Client: The target is a STAS domain-containing protein from Nonomuraea, possibly just one domain of it. Where does my antibody Fv sit?

Target: MLPFTLSCQHLPGGAVISVVGDVDATTSAHLDAYIAQLRRAPGDHLVFNLQKMPFLDSSGLNVLLNARKLAHQHGGEIHLANIQPAPARMLQITGVGQFLPLYDTLGHAITAMLAFARPRPPAAPETRGDVSV

Starting Fv: VH: DVQLQESGPSLVKPSQTLSLTCSVTGDSVIYGIWSWIRKFPGNRLEYMGYVHLLLGRDYNPSLKSRISITRDTSKNQYYLDLNSVTTEDTATYYCANMDRGYWGQGTLVTVSA VL: DIVLTQSPATLSVTPGNSVSLSCRASQSVGASLHWYQQKSHESPRLLIKFITQLQSGIPSRFSGSGSGTDFTLSINSVETEDFGMYFCQQNYDGVGTFGGGTKLEIK

Predicted starting complex, target first:
């Protein structure tokens, strides 16, 4: 049994949350509070690194769905990376996987988050038009 | 093998309630998102709503005053009730579990005096 | 409601050529944009979920792209089995909405 541990890394437009251990009725309130404390804006994108989360029940699923709801109300999204087989089956059986983008790797999830959050790159400086003659 | 089958009337008079049943075999309606979708003449699709153990019931706002989606887990069925129908409710009605790719064959319901 | 506008309404193509189908949302739908195919006398079939994720059993000639409000379904080298209706669908807000559809037909 892994101890339940949460950590985060902030990125432009959101955060990556690493979840270690089971998310269930005994831990879901802690996860919910952690998300609320780390979120800098309600429209932040949240990437969950689930590589070390071996179990997810309905209480944990409700936390993820509520996080999605808040993000969507403000133009954000949540992204799930590295989901293990048992939590993946939970999403499949309940059908809620249709609402939660899943990615095979953390890198793919971060790339997706940055693509949605990143503004267009600024135009290259105009060397002839911007400078005095 | 999972099968969904719509059943109910093919003709309903205006102002009446349209009631349809979806019978599910090969999977349980206890879990999953169980939806009703309709296709109008002209091929426009409308998501009507769903029933779910955790998410509860959620409906298209345009129908919210007239729609009810319920389920009976002992019969492994779920239902659509659409009140106060008009001729604009004429459509092919599908029951579906869209995440799993399960759809009924669809049933045409005509609303006519 | 989020309105999804699909264009063109009808697209005629000779088999072997490639096509792109457009879906534009009236506001951002995040990653929650999905593509369905419906052939005559069949139920809709999910092709792509979350913009780019090709579903099991769907040929690799299908691909999706886009972000925010502008999305594209691409079919490389159209085959005769590909003719039919194509719908985008969003479930970002509420139960979601469908686009008006694009009919892909033989030229």
């Amino acid at each position: 049994m892994l101890p339940f541990t949460l950590s985060c890394q902030h990125l432009p437009g959101g955060a990556v949350i690493s979840v270690v251990g089971d998310v269930d009725a005994t831990t879901s309130a802690h996860l919910d509070a952690y998300i609320a404390q780390l979120r800098r804006a309600p429209g932040d994108h949240l990437v969950f690194n689930l590589q070390k989360m071996p179990f997810l029940d309905s209480s944990g699923l409700n936390v993820l769905l509520n996080a999605r709801k808040l993000a969507h109300q403000h133009g954000g999204e949540i992204h799930l990376a590295n989901i293990q087989p048992a939590p993946a089956r939970m999403l499949q059986i309940t059908g809620v996987g249709q609402f939660l983008p899943l990615y095979d790797t953390l890198g793919h999830a971060i790339t997706a988050m940055l693509a949605f959050a990143r503004p267009r790159p600024p135009a290259a400086p105009e060397t002839r038009g911007d400078v005095s003659v | 093998d999972v099968q969904l089958q719509e059943s109910g009337p093919s003709l309903v008079k205006p102002s009446q309630t349209l009631s349809l049943t979806c019978s599910v075999t090969g999977d349980s309606v206890i879990y999953g998102i169980w939806s009703w979708i309709r296709k109008f003449p002209g091929n426009r699709l409308e998501y009507m709503g769903y029933v779910h153990l955790l998410l509860g019931r959620d409906y298209n706002p345009s129908l919210k005053s007239r729609i009810s989606i319920t389920r009976d887990t002992s019969k492994n069925q779920y239902y659509l009730d659409l009140n106060s129908v008009t001729t604009e409710d004429t459509a092919t009605y599908y029951c579906a579990n869209m995440d799993r790719g399960y759809w009924g064959q669809g049933t045409l319901v005509t609303v006519s005096a | 409601d989020i309105v999804l506008t699909q264009s063109p309404a009808t697209l005629s193509v000779t088999p072997g050529n490639s096509v792109s189908l457009s879906c534009r949302a009236s506001q951002s739908v995040g990653a929650s944009l999905h593509w369905y195919q419906q052939k005559s006398h069949e139920s809709p079939r999910l092709l792509i979920k979350f913009i780019t994720q090709l579903q099991s059993g769907i040929p690799s000639r299908f691909s999706g792209s886009g972000s925010g409000t502008d999305f594209t379904l691409s079919i490389n080298s159209v085959e005769t089995e590909d003719f039919g209706m194509y719908f985008c669908q969003q479930n970002y807000d509420g139960v979601g909405t469908f686009g008006g559809g694009t009919k892909l037909e033989i030229k």

Consultant: Numbering each chain sequentially, the heavy chain meets the target around helical I93 and T94, while the light chain spans R68, H72, E77, Q98 to L102, and F116. All structures here are modeled, so every effect on binding is a prediction.

Client: What about heavy-chain L to P at position 54 with light-chain Y to R at position 92? L54 packs against target S58; Y92 rests on H72 and hydrogen-bonds to G76's backbone.

Consultant: This variant is predicted to destabilize the complex greatly. Proline only grazes N62. Arginine keeps H72 but loses G76, and light-chain S32's bond to E77 disappears. Either mutation could be responsible.

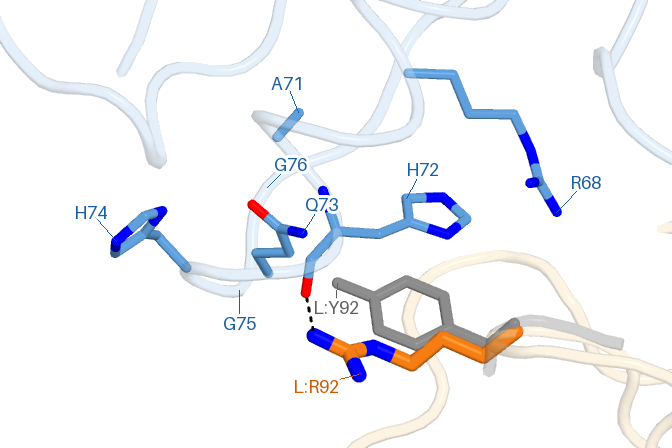
Light-chain Y to R at position 92 near target H72 and G76, with the old side chain gray, the new orange and target residues blue. These views use one predicted model apiece and draw its polar contacts as dashes; the description keeps to bonds found in a majority of the models.

Client: And light-chain S to N at position 32 with Y to M at position 92? S32 hydrogen-bonds to target E77; Y92 holds H72 and G76.

Consultant: That is computed to be unfavorable. Asparagine preserves the E77 bond, but methionine has no hydroxyl to offer G76, which may matter. Light-chain S67 also leaves F116.

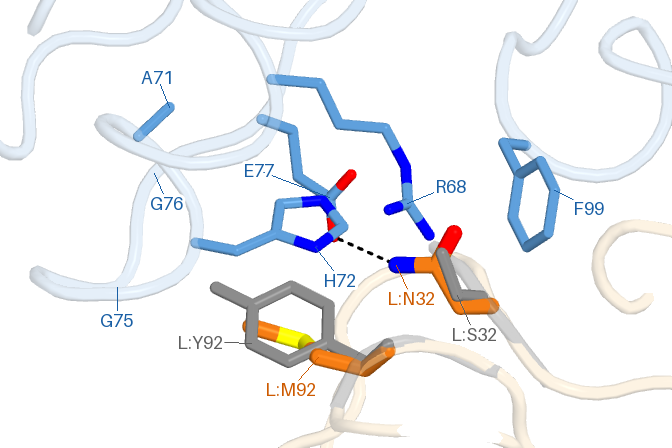
Light-chain Y to M at position 92 and S to N at position 32, with target H72, G76 and E77.

Client: Suppose light-chain F to K at position 50 accompanies Y to H at position 92? F50 lies against target Q98, F99, L100 and P101, and Y92 against H72.

Consultant: The pair is computed to be highly unfavorable. No reliable binding arrangement emerges, so I can only infer that lysine's charge suits F50's largely nonpolar patch poorly.

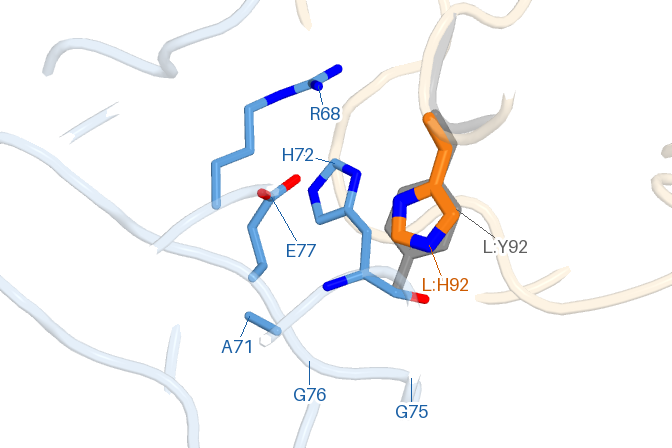
Light-chain Y to H at position 92, overlaid on the earlier pose beside target H72 and G76.

Client: At those same contacts, how about light-chain F to L at position 50 and Y to Q at position 92?

Consultant: They are predicted to destabilize the complex severely, again leaving its geometry uncertain. Leucine is nonpolar, so charge cannot explain both results; losing the aromatic rings might.

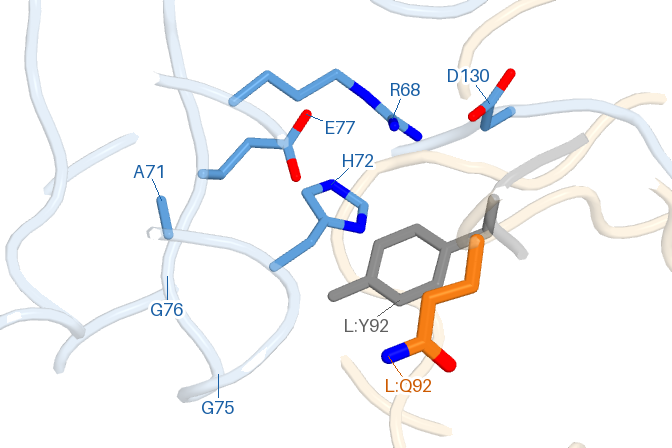
Light-chain Y to Q at position 92, with target H72 and G76.

Client: Take heavy-chain H to I at position 52 and light-chain Y to W at position 92. H52 hydrogen-bonds to target T94's backbone, as Y92 does to G76's.

Consultant: This variant is computed to be unfavorable. Isoleucine merely brushes T94 and V96. Tryptophan packs against H72, G75 and E77 without bonding to G76, and light-chain S32's E77 bond goes too. Extra packing apparently cannot replace those hydrogen bonds.

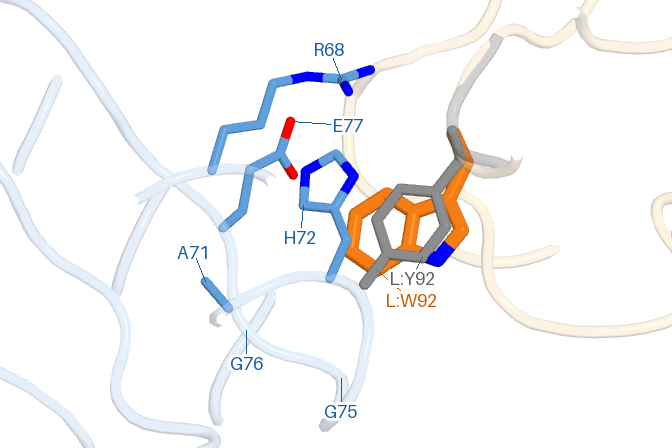
Light-chain Y to W at position 92, with target H72, G75, G76 and E77.

Client: What of heavy-chain D to G at position 99 with light-chain G to T at position 30? D99 packs against target G95 and Q98; G30 hardly reaches E77 and F116.

Consultant: Together they are predicted to stabilize the complex, and this becomes the current lead. Threonine packs against E77 and F116 and hydrogen-bonds to E77, whose carboxylate suits a hydroxyl partner. That plausibly outweighs glycine's faint contact with Q98 and light-chain S67's departure from F116, though neither mutation is isolated.

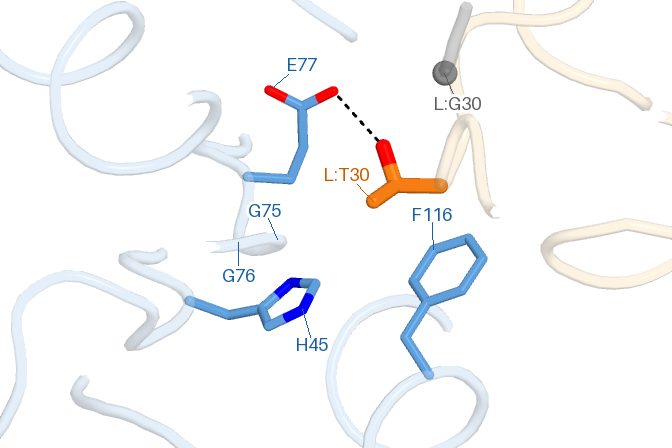
Light-chain G to T at position 30, with target E77 and F116.

Client: From there, consider heavy-chain R to K at position 100 and light-chain N to A at position 91. R100 leans on target Q92; N91 contacts R68 and F99 and bonds to Q98's backbone.

Consultant: The combination is computed to be unfavorable. Lysine only skims Q92 and I93. Alanine keeps R68 and F99 but lacks the amide to bond with Q98. Light-chain H34 takes up a bond there and heavy-chain H52 and L54 gain packing, seemingly without compensating.

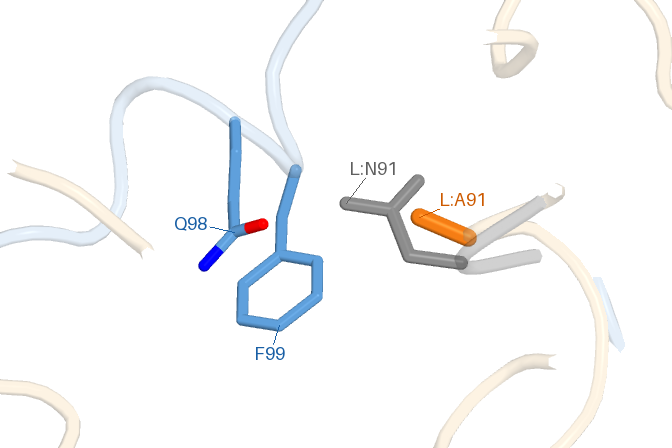
Light-chain N to A at position 91, with target Q98 and F99.

Client: How do heavy-chain I to V at position 33 and L to F at position 54 fare? I33 touches target G95, Q98 and F99; L54 touches S58 and L61.

Consultant: They are computed to be favorable, and both join the current lead. Valine gives up Q98, while phenylalanine keeps leucine's partners and adds T94. The broader ring may fill this surface better, but the smaller valine could also contribute.

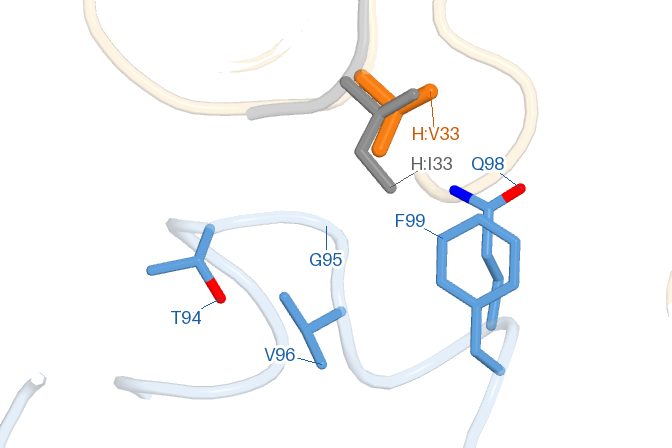
Heavy-chain I to V at position 33, with target G95, Q98 and F99.

Client: And heavy-chain Y to E at position 31 with light-chain A to V at position 31? The tyrosine rests on target I93, the alanine on P101 and F116.

Consultant: This pair is predicted to stabilize the complex and carries into the current lead. Glutamate still meets I93. Valine adds packing against E77, although light-chain T30 leaves F116. A snugger nonpolar fit may help; the contacts show no clear benefit from glutamate.

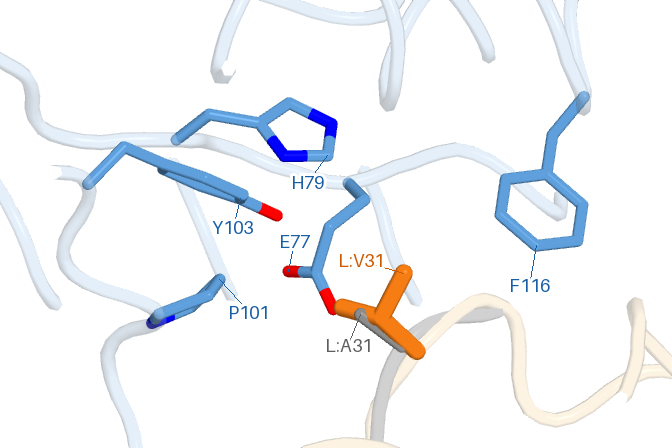
Light-chain A to V at position 31, with target E77, P101 and F116.

Client: What if heavy-chain R to K at position 100 comes with light-chain Y to D at position 92? R100 now just grazes target Q92; Y92 still holds H72 and G76.

Consultant: That is predicted to destabilize the complex. Lysine packs against I93 and aspartate gains a bond to H72, but the G76 bond and light-chain S32's E77 bond vanish. Aspartate is probably too short to substitute for tyrosine.

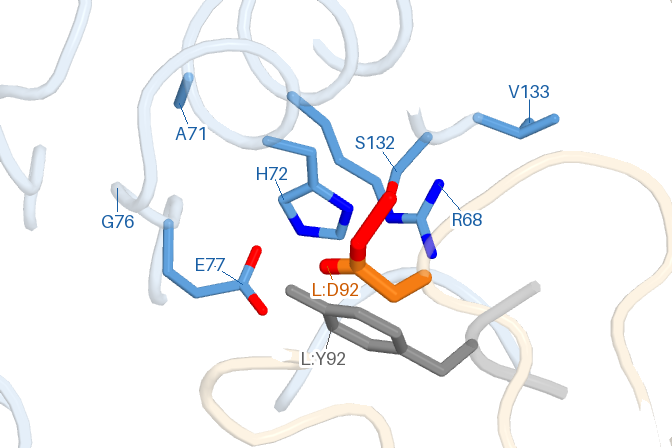
Light-chain Y to D at position 92, with target H72, G76 and E77.

Client: Consider light-chain T to A at position 30 and F to V at position 50. T30 bonds to target E77; F50 covers Q98 through P101.

Consultant: The result is computed to be unfavorable. Alanine touches E77 without a hydrogen bond, and valine reaches only P101. Both losses probably count.

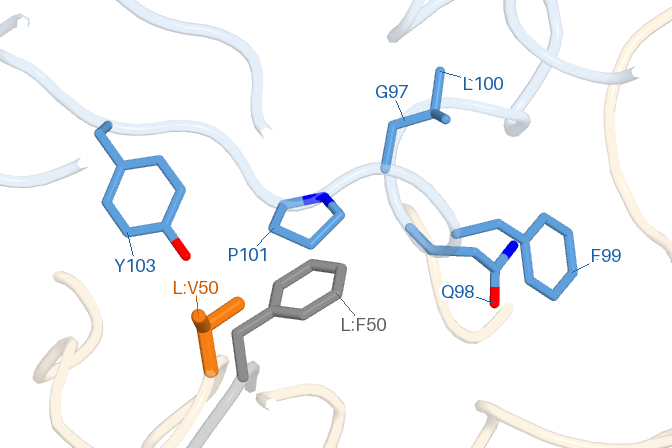
Light-chain F to V at position 50, with target Q98 through P101.

Client: How about heavy-chain F to I at position 54 and L to D at position 55? F54 now packs against target T94 and V96; L55 lightly touches L65, V96 and F99.

Consultant: They are predicted to destabilize the complex sharply. The Fv shifts: isoleucine meets N62 and aspartate finds no lasting partner. Heavy-chain R100 gains I93 and T94, but E31, V33 and H52 lose their contacts with I93, G95 and T94. Placing charge beside a nonpolar patch is a plausible cause.

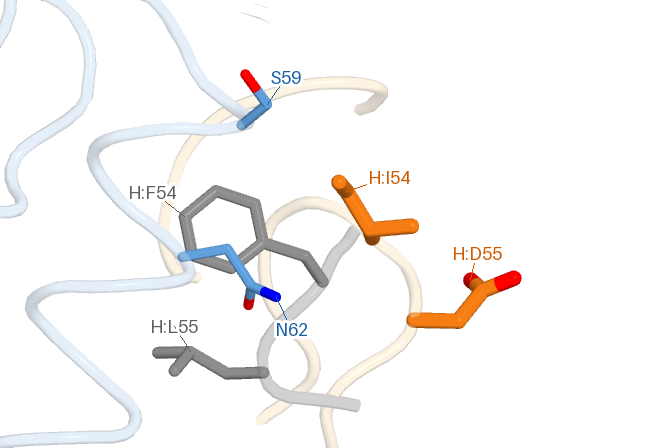
Heavy-chain F to I at position 54 and L to D at position 55 near target S59 and N62, with the old binder overlaid on the new pose.

Client: And light-chain F to L at position 50 with Y to L at position 92, replacing the rings against target F99 and H72?

Consultant: This is computed to be strongly unfavorable, with no dependable pose to inspect. Nonpolar character alone seems insufficient at these positions.

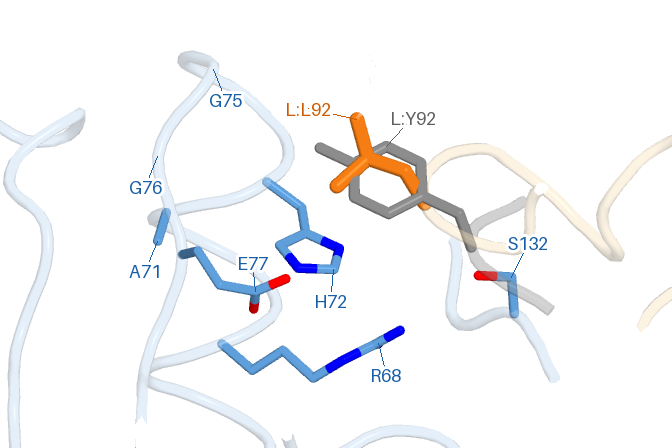
Light-chain Y to L at position 92, with target H72 and G76.

Client: What about heavy-chain G to D at position 99 and R to K at position 100? The old residues scarcely touch target Q98 and Q92, respectively.

Consultant: That is computed to be about neutral, so the current lead stays. Aspartate packs against G95 and bonds to Q98, lysine bonds to I93's backbone, and light-chain T30 regains F116. The contacts don't explain why these gains bring no benefit.

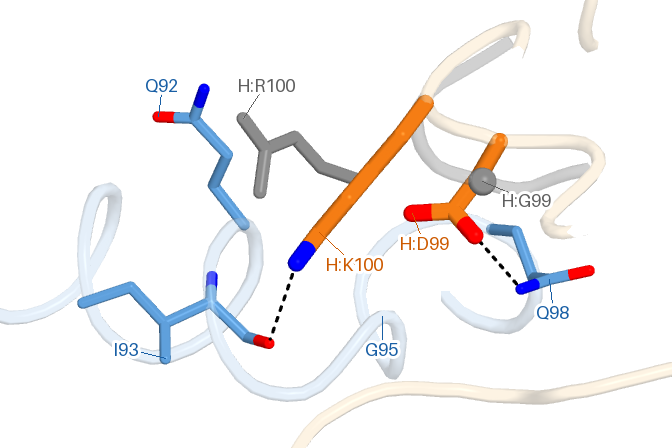
Heavy-chain G to D at position 99 and R to K at position 100, with target Q92, I93, G95 and Q98.

Client: Which design comes out best, and what does this target want?

Consultant: The current lead, with heavy-chain E31, V33, F54 and G99 and light-chain T30 and V31. Its modeled interface is confident, and it is computed to be far more favorable than the start.

Best design: VH: DVQLQESGPSLVKPSQTLSLTCSVTGDSVIEGVWSWIRKFPGNRLEYMGYVHLFLGRDYNPSLKSRISITRDTSKNQYYLDLNSVTTEDTATYYCANMGRGYWGQGTLVTVSA VL: DIVLTQSPATLSVTPGNSVSLSCRASQSVTVSLHWYQQKSHESPRLLIKFITQLQSGIPSRFSGSGSGTDFTLSINSVETEDFGMYFCQQNYDGVGTFGGGTKLEIK

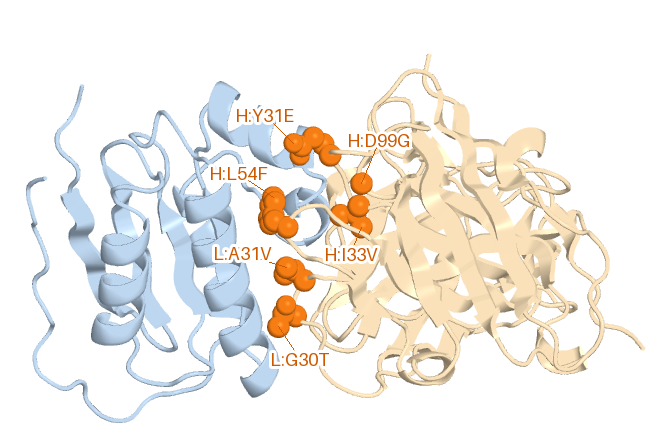
The final complex, with the target pale blue, the binder pale orange and side chains differing from the start as orange spheres.

Consultant: Mutations come in pairs, so individual roles remain inferences. On the light chain, the predictions favor aromatic F50 over target Q98 to P101, Y92 bridging H72 and G76, and N91's amide at Q98. Small hydroxyl side chains at 30 and 32 suit E77, with compact, nonpolar V31 against P101 and F116. On the heavy chain, they favor H52 bonding to T94's backbone, aromatic F54 against T94 and V96, and small V33 at G95; positions 99 and 100 look more tolerant. They argue against replacing either light-chain ring, stripping those hydrogen bonds, or putting charge at heavy-chain 55 or light-chain 50.